Minibinder replacements against an RsbRD N-terminal domain-containing protein

The target was the RsbT co-antagonist protein RsbRD N-terminal domain-containing protein from a Syntrophobacteraceae bacterium.

Target sequence: MAEVIHFGEARRQLSARRGFQGWTQRYGESFNESTCLPDLSESTLGSLIEAGEQTSLAIHDFIMGVKNLGRGSQFQDLDNSQKMAVMDIAIFLLDQLRFECMRRLGWVESYATMNMPLVDLITSYTDGHSTMGDQTPSLSPSHPRYQEYLGEYDMDRAAFLRRLIPDAIETFKQRLRSS

Starting binder: MSEEEKKEKFKEFLLMLIEYFKRKEKNGKLLYSAPTILLENLGFLASQFGLDDTDEFRKIVEEEFK

Folding the sequences together gives this model.
Amino acid sequence: MAEVIHFGEARRQLSARRGFQGWTQRYGESFNESTCLPDLSESTLGSLIEAGEQTSLAIHDFIMGVKNLGRGSQFQDLDNSQKMAVMDIAIFLLDQLRFECMRRLGWVESYATMNMPLVDLITSYTDGHSTMGDQTPSLSPSHPRYQEYLGEYDMDRAAFLRRLIPDAIETFKQRLRSS
Amino acid sequence: MSEEEKKEKFKEFLLMLIEYFKRKEKNGKLLYSAPTILLENLGFLASQFGLDDTDEFRKIVEEEFK
Repeated sequence: MAEVIHFGEARRQLSARRGFQGWTQRYGESFNESTCLPDLSESTLGSLIEAGEQTSLAIHDFIMGVKNLGRGSQFQDLDNSQKMAVMDIAIFLLDQLRFECMRRLGWVESYATMNMPLVDLITSYTDGHSTMGDQTPSLSPSHPRYQEYLGEYDMDRAAFLRRLIPDAIETFKQRLRSS
Repeated sequence: MSEEEKKEKFKEFLLMLIEYFKRKEKNGKLLYSAPTILLENLGFLASQFGLDDTDEFRKIVEEEFK
């Protein structure tokens, strides 16, 4: 009985060590099984949203490490079913990173996965379909285009917010370059 | 590996991924449309294969969802 009380916690800790190993090496920061998206440093977040092969490797290091599929550099060694599943999760994770950038800019106030540990986010992801409903957050009332956003009622609010993502990413990166 | 070899490998992968997302869409497992998901993320996908220019591949996605 006492011997098994920590199995789930030990598994989560191992998943976190494997998953974050690549990020620790790349970004020089510490992560653990309780790390959520708001806990990421601005420089780490900025690196994870950059276009390019190094970002792809970092994203895959995390996903494949958590799922015990090897390092991101081994992605091409996966079978096709595993490749598709990893890419599905990667696209989902990219959206959450983008929403965190928007939150830090004050463009959204929250998003559905904000308080979920990153390890749990990956391990609970089953098929891309969210049981939490639409994960696109709402535009903050403080955003200059909020009245325009309200005017796209019923048909296009999620699409309106998603069209802001490129501007949010560029604004966030501009802020990092200025600091 | 040559640029042409990278493009051919990515094209093969992209076609498989298109079919993967079509199945999810058909089964009601996507929050938004499969072509939107793929087009919004095409740069990320291509970067896995060392590719920067995605114009050719945008056309492939668009053709497959006509």

All structures and effects here were computed, and none has been confirmed by experiment.

Step 1 made the binder replacements F21->R + K24->N in helix 1. F21 had rested against target D88 and I91, while K24 paired with D88 and touched D127. Predicted affinity was far lower. R21 took over the salt bridge, N24 reached only target G128, and the binder moved. The new ion pair apparently could not make up for the ring and the lysine.

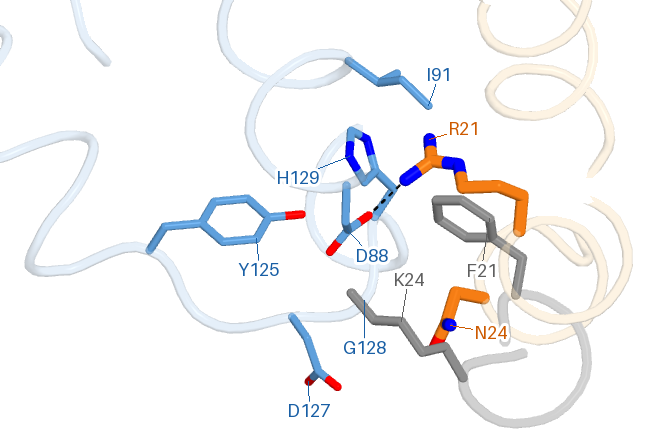
F21->R + K24->N near target D88, I91 and D127, with old side chains gray, new ones orange and target residues blue. Here and below, any dashes link polar atoms that lie close in one sampled model; the discussion ignores those that don't recur across predictions.

Step 2 was K29->N + E40->Q. Loop residue K29 had formed a salt bridge with target D127, and E40 in helix 2 another with R162, despite lying near the acidic D95. The result was inferior by the score. In a shifted pose, N29 grazed target D134, and Q40 touched A51 and hydrogen-bonded to R98. Losing the charge pairs may have been the cost.

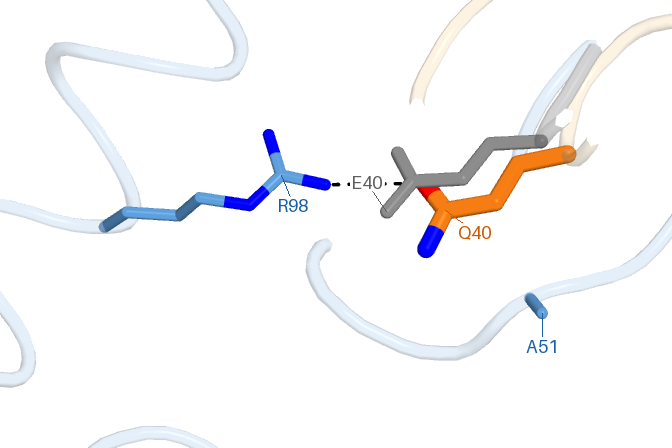
E40->Q near target A51 and R98, with the old binder overlaid on the new pose.

Step 3 tried Y20->F + T54->V. Y20 in helix 1 had touched target M84 and hydrogen-bonded to D88; loop residue T54 had no lasting contact. The pair was predicted to be neutral and was not kept. F20 still lay against both residues, suggesting that the hydroxyl mattered little, and V54 stayed off the interface.

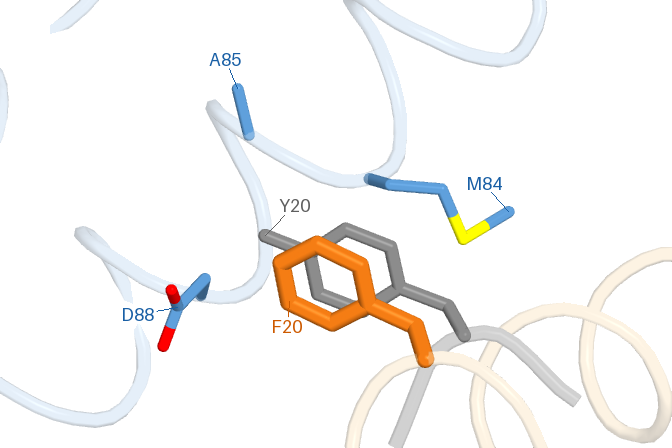
Y20->F beside target M84 and D88.

Step 4 introduced F13->M + L17->Y in helix 1. Both original residues had contacted target M84 and M87, with F13 also reaching F75 and K83. The design was predicted to bind more weakly. M13 lost F75 and M84. Y17 hydrogen-bonded to target D88 and reached I91, but binder F21 lost both, so the tyrosine may have crowded out its neighbor.

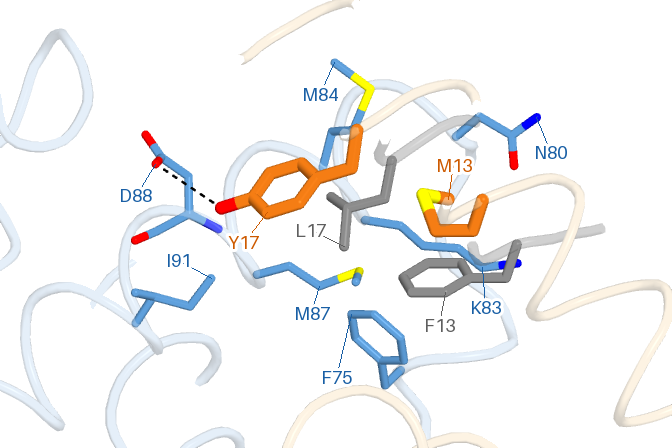
F13->M + L17->Y among target F75, M84, M87, D88 and I91.

Step 5, K29->L + N41->I, replaced the partner of target D127 and a helix 2 residue that had touched I91 and hydrogen-bonded to R98. This was computed to be unfavorable. The binder shifted, with L29 against target H129 and I41 against S56 and M87. These contacts probably did not repay the lost polar ones.

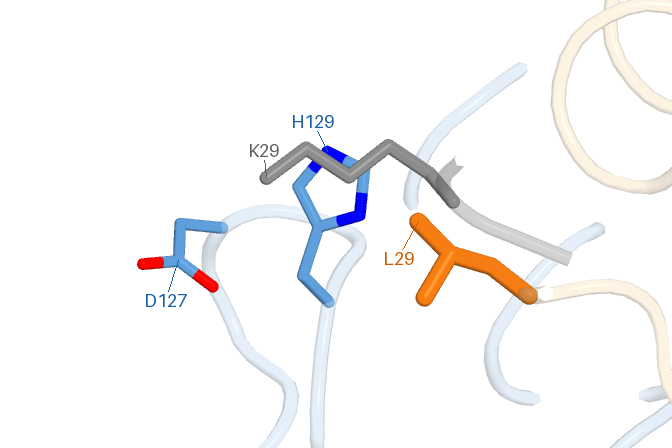
K29->L near target D127 and H129.

Step 6 was F13->A + K29->D, at the ring lying against target F75, K83, M84 and M87 and the lysine paired with D127. Predicted affinity was much lower. A13 held no steady contact, and D29 only brushed target H129 and S130. Alanine likely left the hydrophobic patch uncovered, and aspartate would be a poor partner for D127.

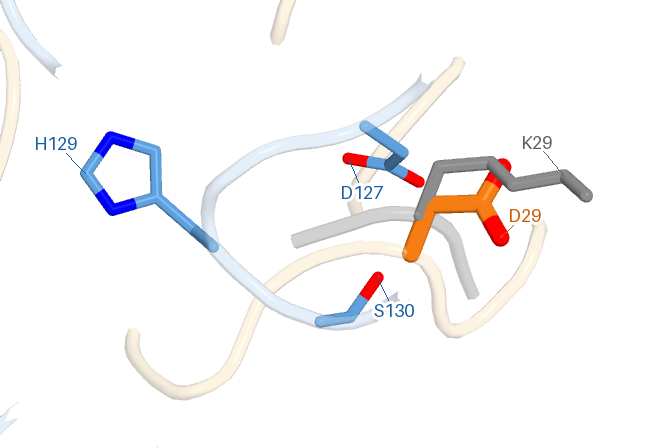
K29->D near target D127, H129 and S130.

Step 7 combined F13->R + Y32->Q. F13 had covered the patch around target M84, and loop residue Y32 had hydrogen-bonded to D95 and R162. The combination was predicted to be deleterious. R13 lost F75 and sat near target K83, plausibly repelling it, while Q32 kept R162 but not D95.

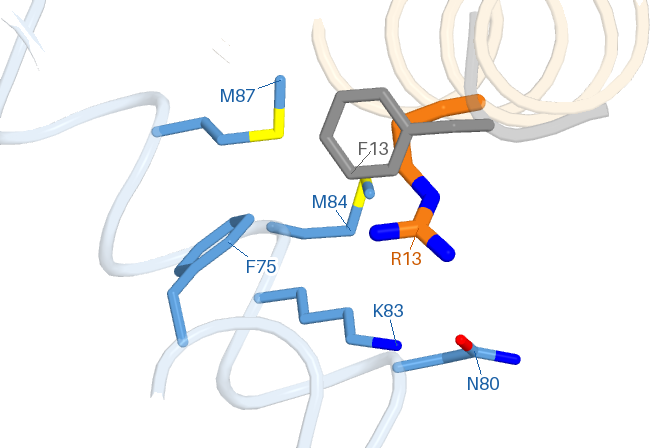
F13->R among target F75, K83, M84 and M87.

Step 8 tested M16->F + K29->R. M16 in helix 1 had touched target N80 and M84, and K29 had paired with D127. The score was essentially unchanged, and the starting design remained the running best. F16 kept M84, while R29 found no stable partner as the binder moved. The D127 salt bridge therefore seemed dispensable, at least in this pose.

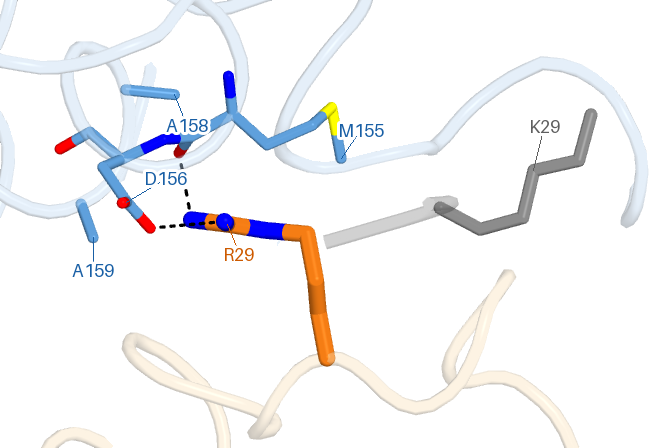
K29->R with target M155, D156, A158 and A159, the old binder overlaid on the new pose.

Step 9 made F44->R + Q48->P in helix 2. F44 had nestled among target S56, I59, M87, A90 and L94, and Q48 had hydrogen-bonded to H60. The design was far inferior by the score. In an altered pose, R44 bonded to the backbone of target E50 but approached the like-charged R98, and P48 touched S56 and L57. A charge probably suited the largely nonpolar site poorly, and proline may have strained the helix.

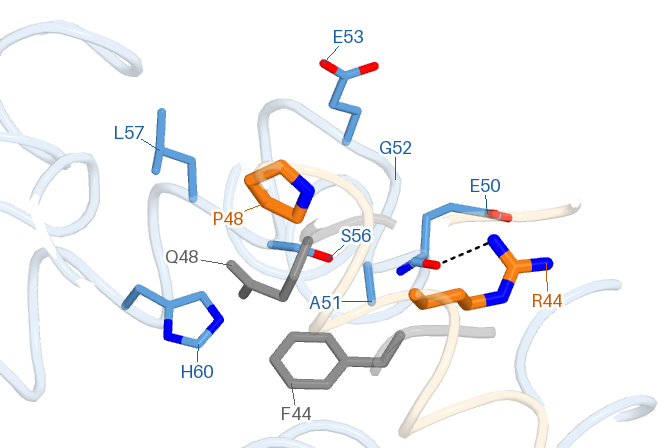
F44->R + Q48->P near target E50, S56, L57 and H60.

Step 10 was L17->R + L30->V. L17 had lain against target M84 and M87, whereas loop residue L30 only skimmed H129. The change was computed to be highly unfavorable. The binder could not be placed reliably, so contacts offer no explanation, though arginine would be expected to fit badly against the methionines.

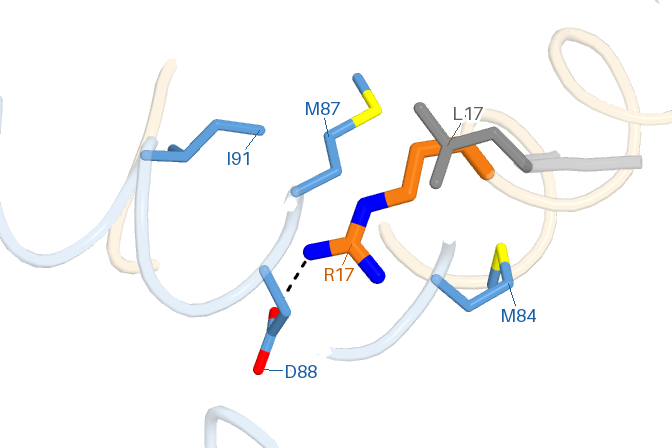
L17->R with target M84, M87, D88 and I91.

Step 11 paired F21->L + E40->Y, at the ring against target D88 and I91 and the glutamate bridging to R162. Binding was predicted to be much weaker. The binder moved, L21 retained only I91, and Y40 touched target A51. The smaller side chain and the missing charge could each have contributed.

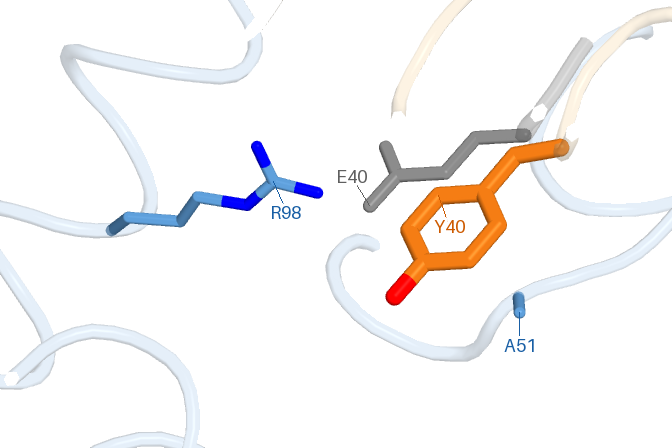
E40->Y near target A51 and R98, with the old binder overlaid on the new pose.

Step 12, K24->R + K29->Y, changed lysines that had both touched target D127, with K24 also bridging to D88. Predicted affinity was lower. R24 kept the D88 bridge and Y29 hydrogen-bonded to target H129, but binder F13 and M16 slid off M84. That slippage may have contributed, although the contacts give no clear cause.

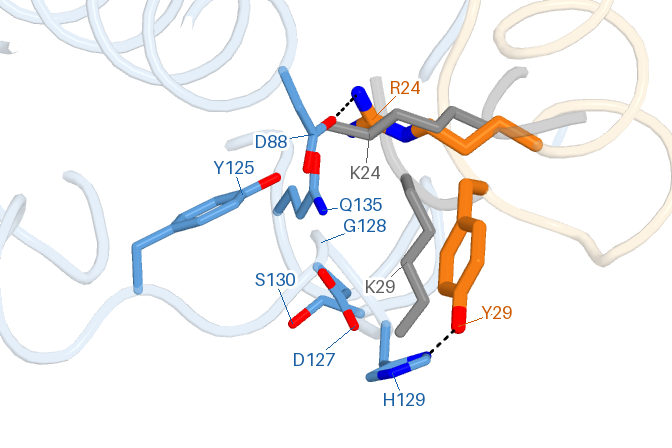
K24->R + K29->Y near target D88, D127 and H129, with the old binder overlaid on the new pose.

Step 13 introduced I37->N + Q48->V in helix 2. I37 had touched target I91, and Q48 had touched S56 and hydrogen-bonded to H60. The pair was predicted to be beneficial and became the running best. The binder settled differently: N37 touched target I91 and L94 and hydrogen-bonded to D95 and the I91 backbone, while V48 met S73, F75 and Q76. Binder L31 gained target I91 and F92, and binder S33 bonded to D95. A polar group near D95 and a compact nonpolar one near F75 plausibly suited this arrangement, but their effects were not separated.

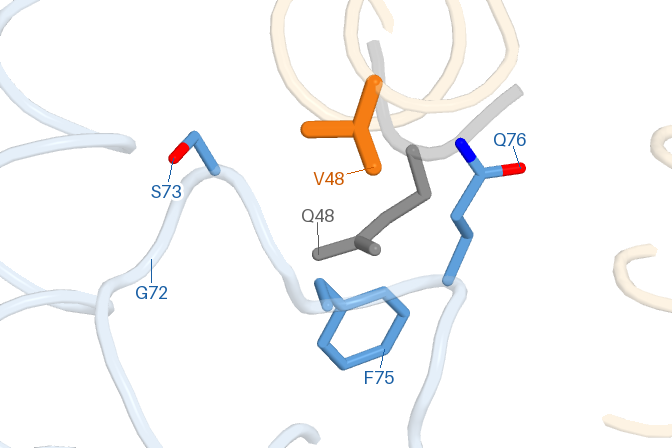
Q48->V beside target S73, F75 and Q76, with the old binder overlaid on the new pose.

Step 14 applied E40->Y + F49->Q to helix 2 of the new running best, where E40 touched target A51 and bridged to R98, and F49 lay against Q76. This was computed to be strongly unfavorable. After a shift, Y40 merely grazed target R98, R162 and R163, and Q49 grazed Q76. Both firm contacts had loosened, which likely explains the drop.

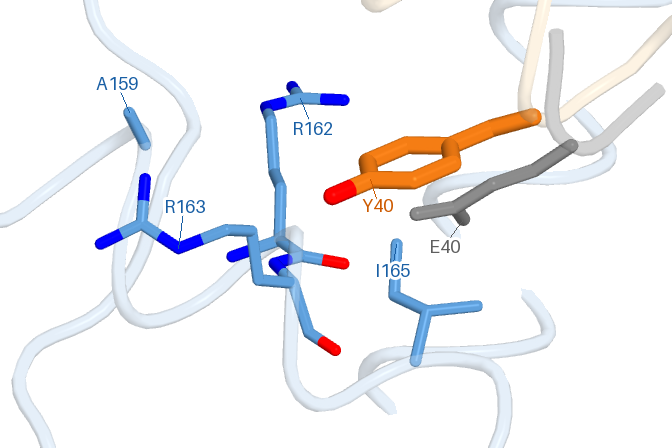
E40->Y near target R162 and R163, with the old binder overlaid on the new pose.

Step 15 was F21->H + E40->Y, at the residues touching target I91 and pairing with R98, respectively. Predicted affinity fell sharply. The binder moved again; H21 traded I91 for a hydrogen bond to target D88, and Y40 lay against R162 and R163. Tyrosine presumably could not replace an acid among these arginines, though it was never tried alone.

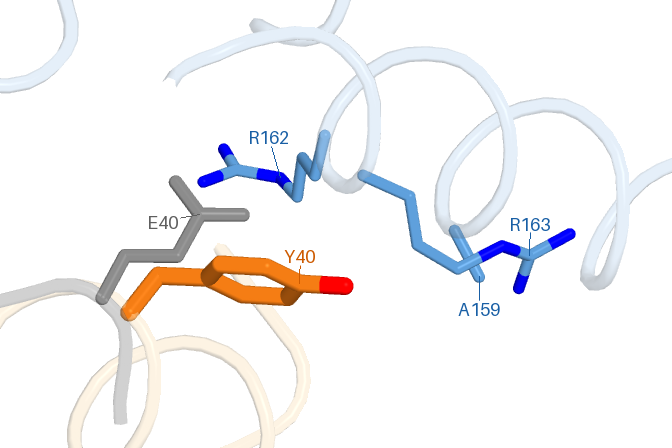
E40->Y near target A159, R162 and R163, with the old binder overlaid on the new pose.

Step 16 made Y20->H + N41->Q. Y20 had touched target M84 and hydrogen-bonded to D88, while N41 now only brushed S56, H60, M87 and A90. The design was predicted to bind more tightly and became the running best. H20 preserved the tyrosine's contacts, and Q41 rested against target S56 and hydrogen-bonded to H60. The longer amide's reach is a plausible reason, though H20 may also have helped.

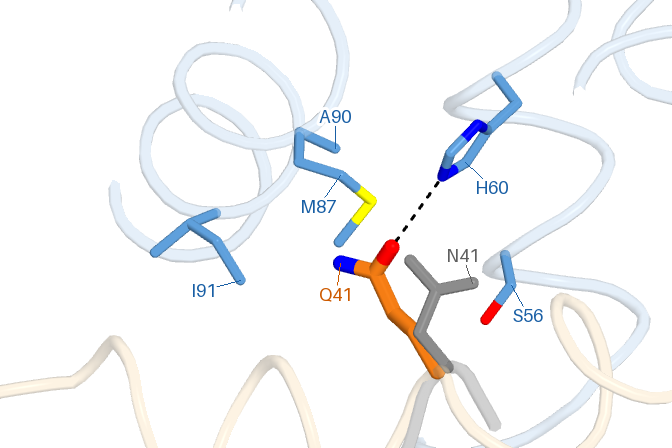
N41->Q near target S56 and H60.

The best design overall carried Y20->H + I37->N + N41->Q + Q48->V. It was far superior to the start by the score, with a confidently predicted interface.

Final binder: MSEEEKKEKFKEFLLMLIEHFKRKEKNGKLLYSAPTNLLEQLGFLASVFGLDDTDEFRKIVEEEFK

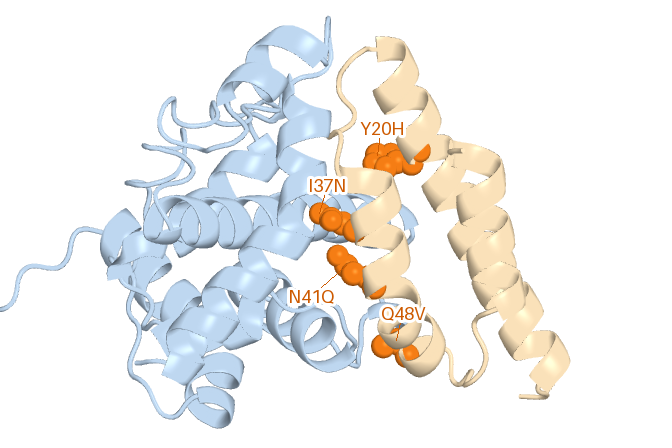
The final complex, with the target pale blue, the binder pale orange and the replaced side chains as orange spheres.

The predictions, all from paired replacements, favored hydrophobic binder residues over target F75, M84, M87 and I91: F13, L17 and F21 in helix 1, L31 in the loop, and L45 and V48 in helix 2. They also favored keeping the rings of F44, near target L57 and H60, and F49, against Q76. Around these, the preferred binder side chains were polar: K24 for target D88, E40 for R98, S33 and N37 for D95, and Q41 for H60. Position 20 accepted several aromatic rings. On the same evidence, the things to avoid were arginine at 13, 17, 21 or 44, smaller side chains at 13 or 21, tyrosine at 17, loss of the acid at 40, and proline at 48.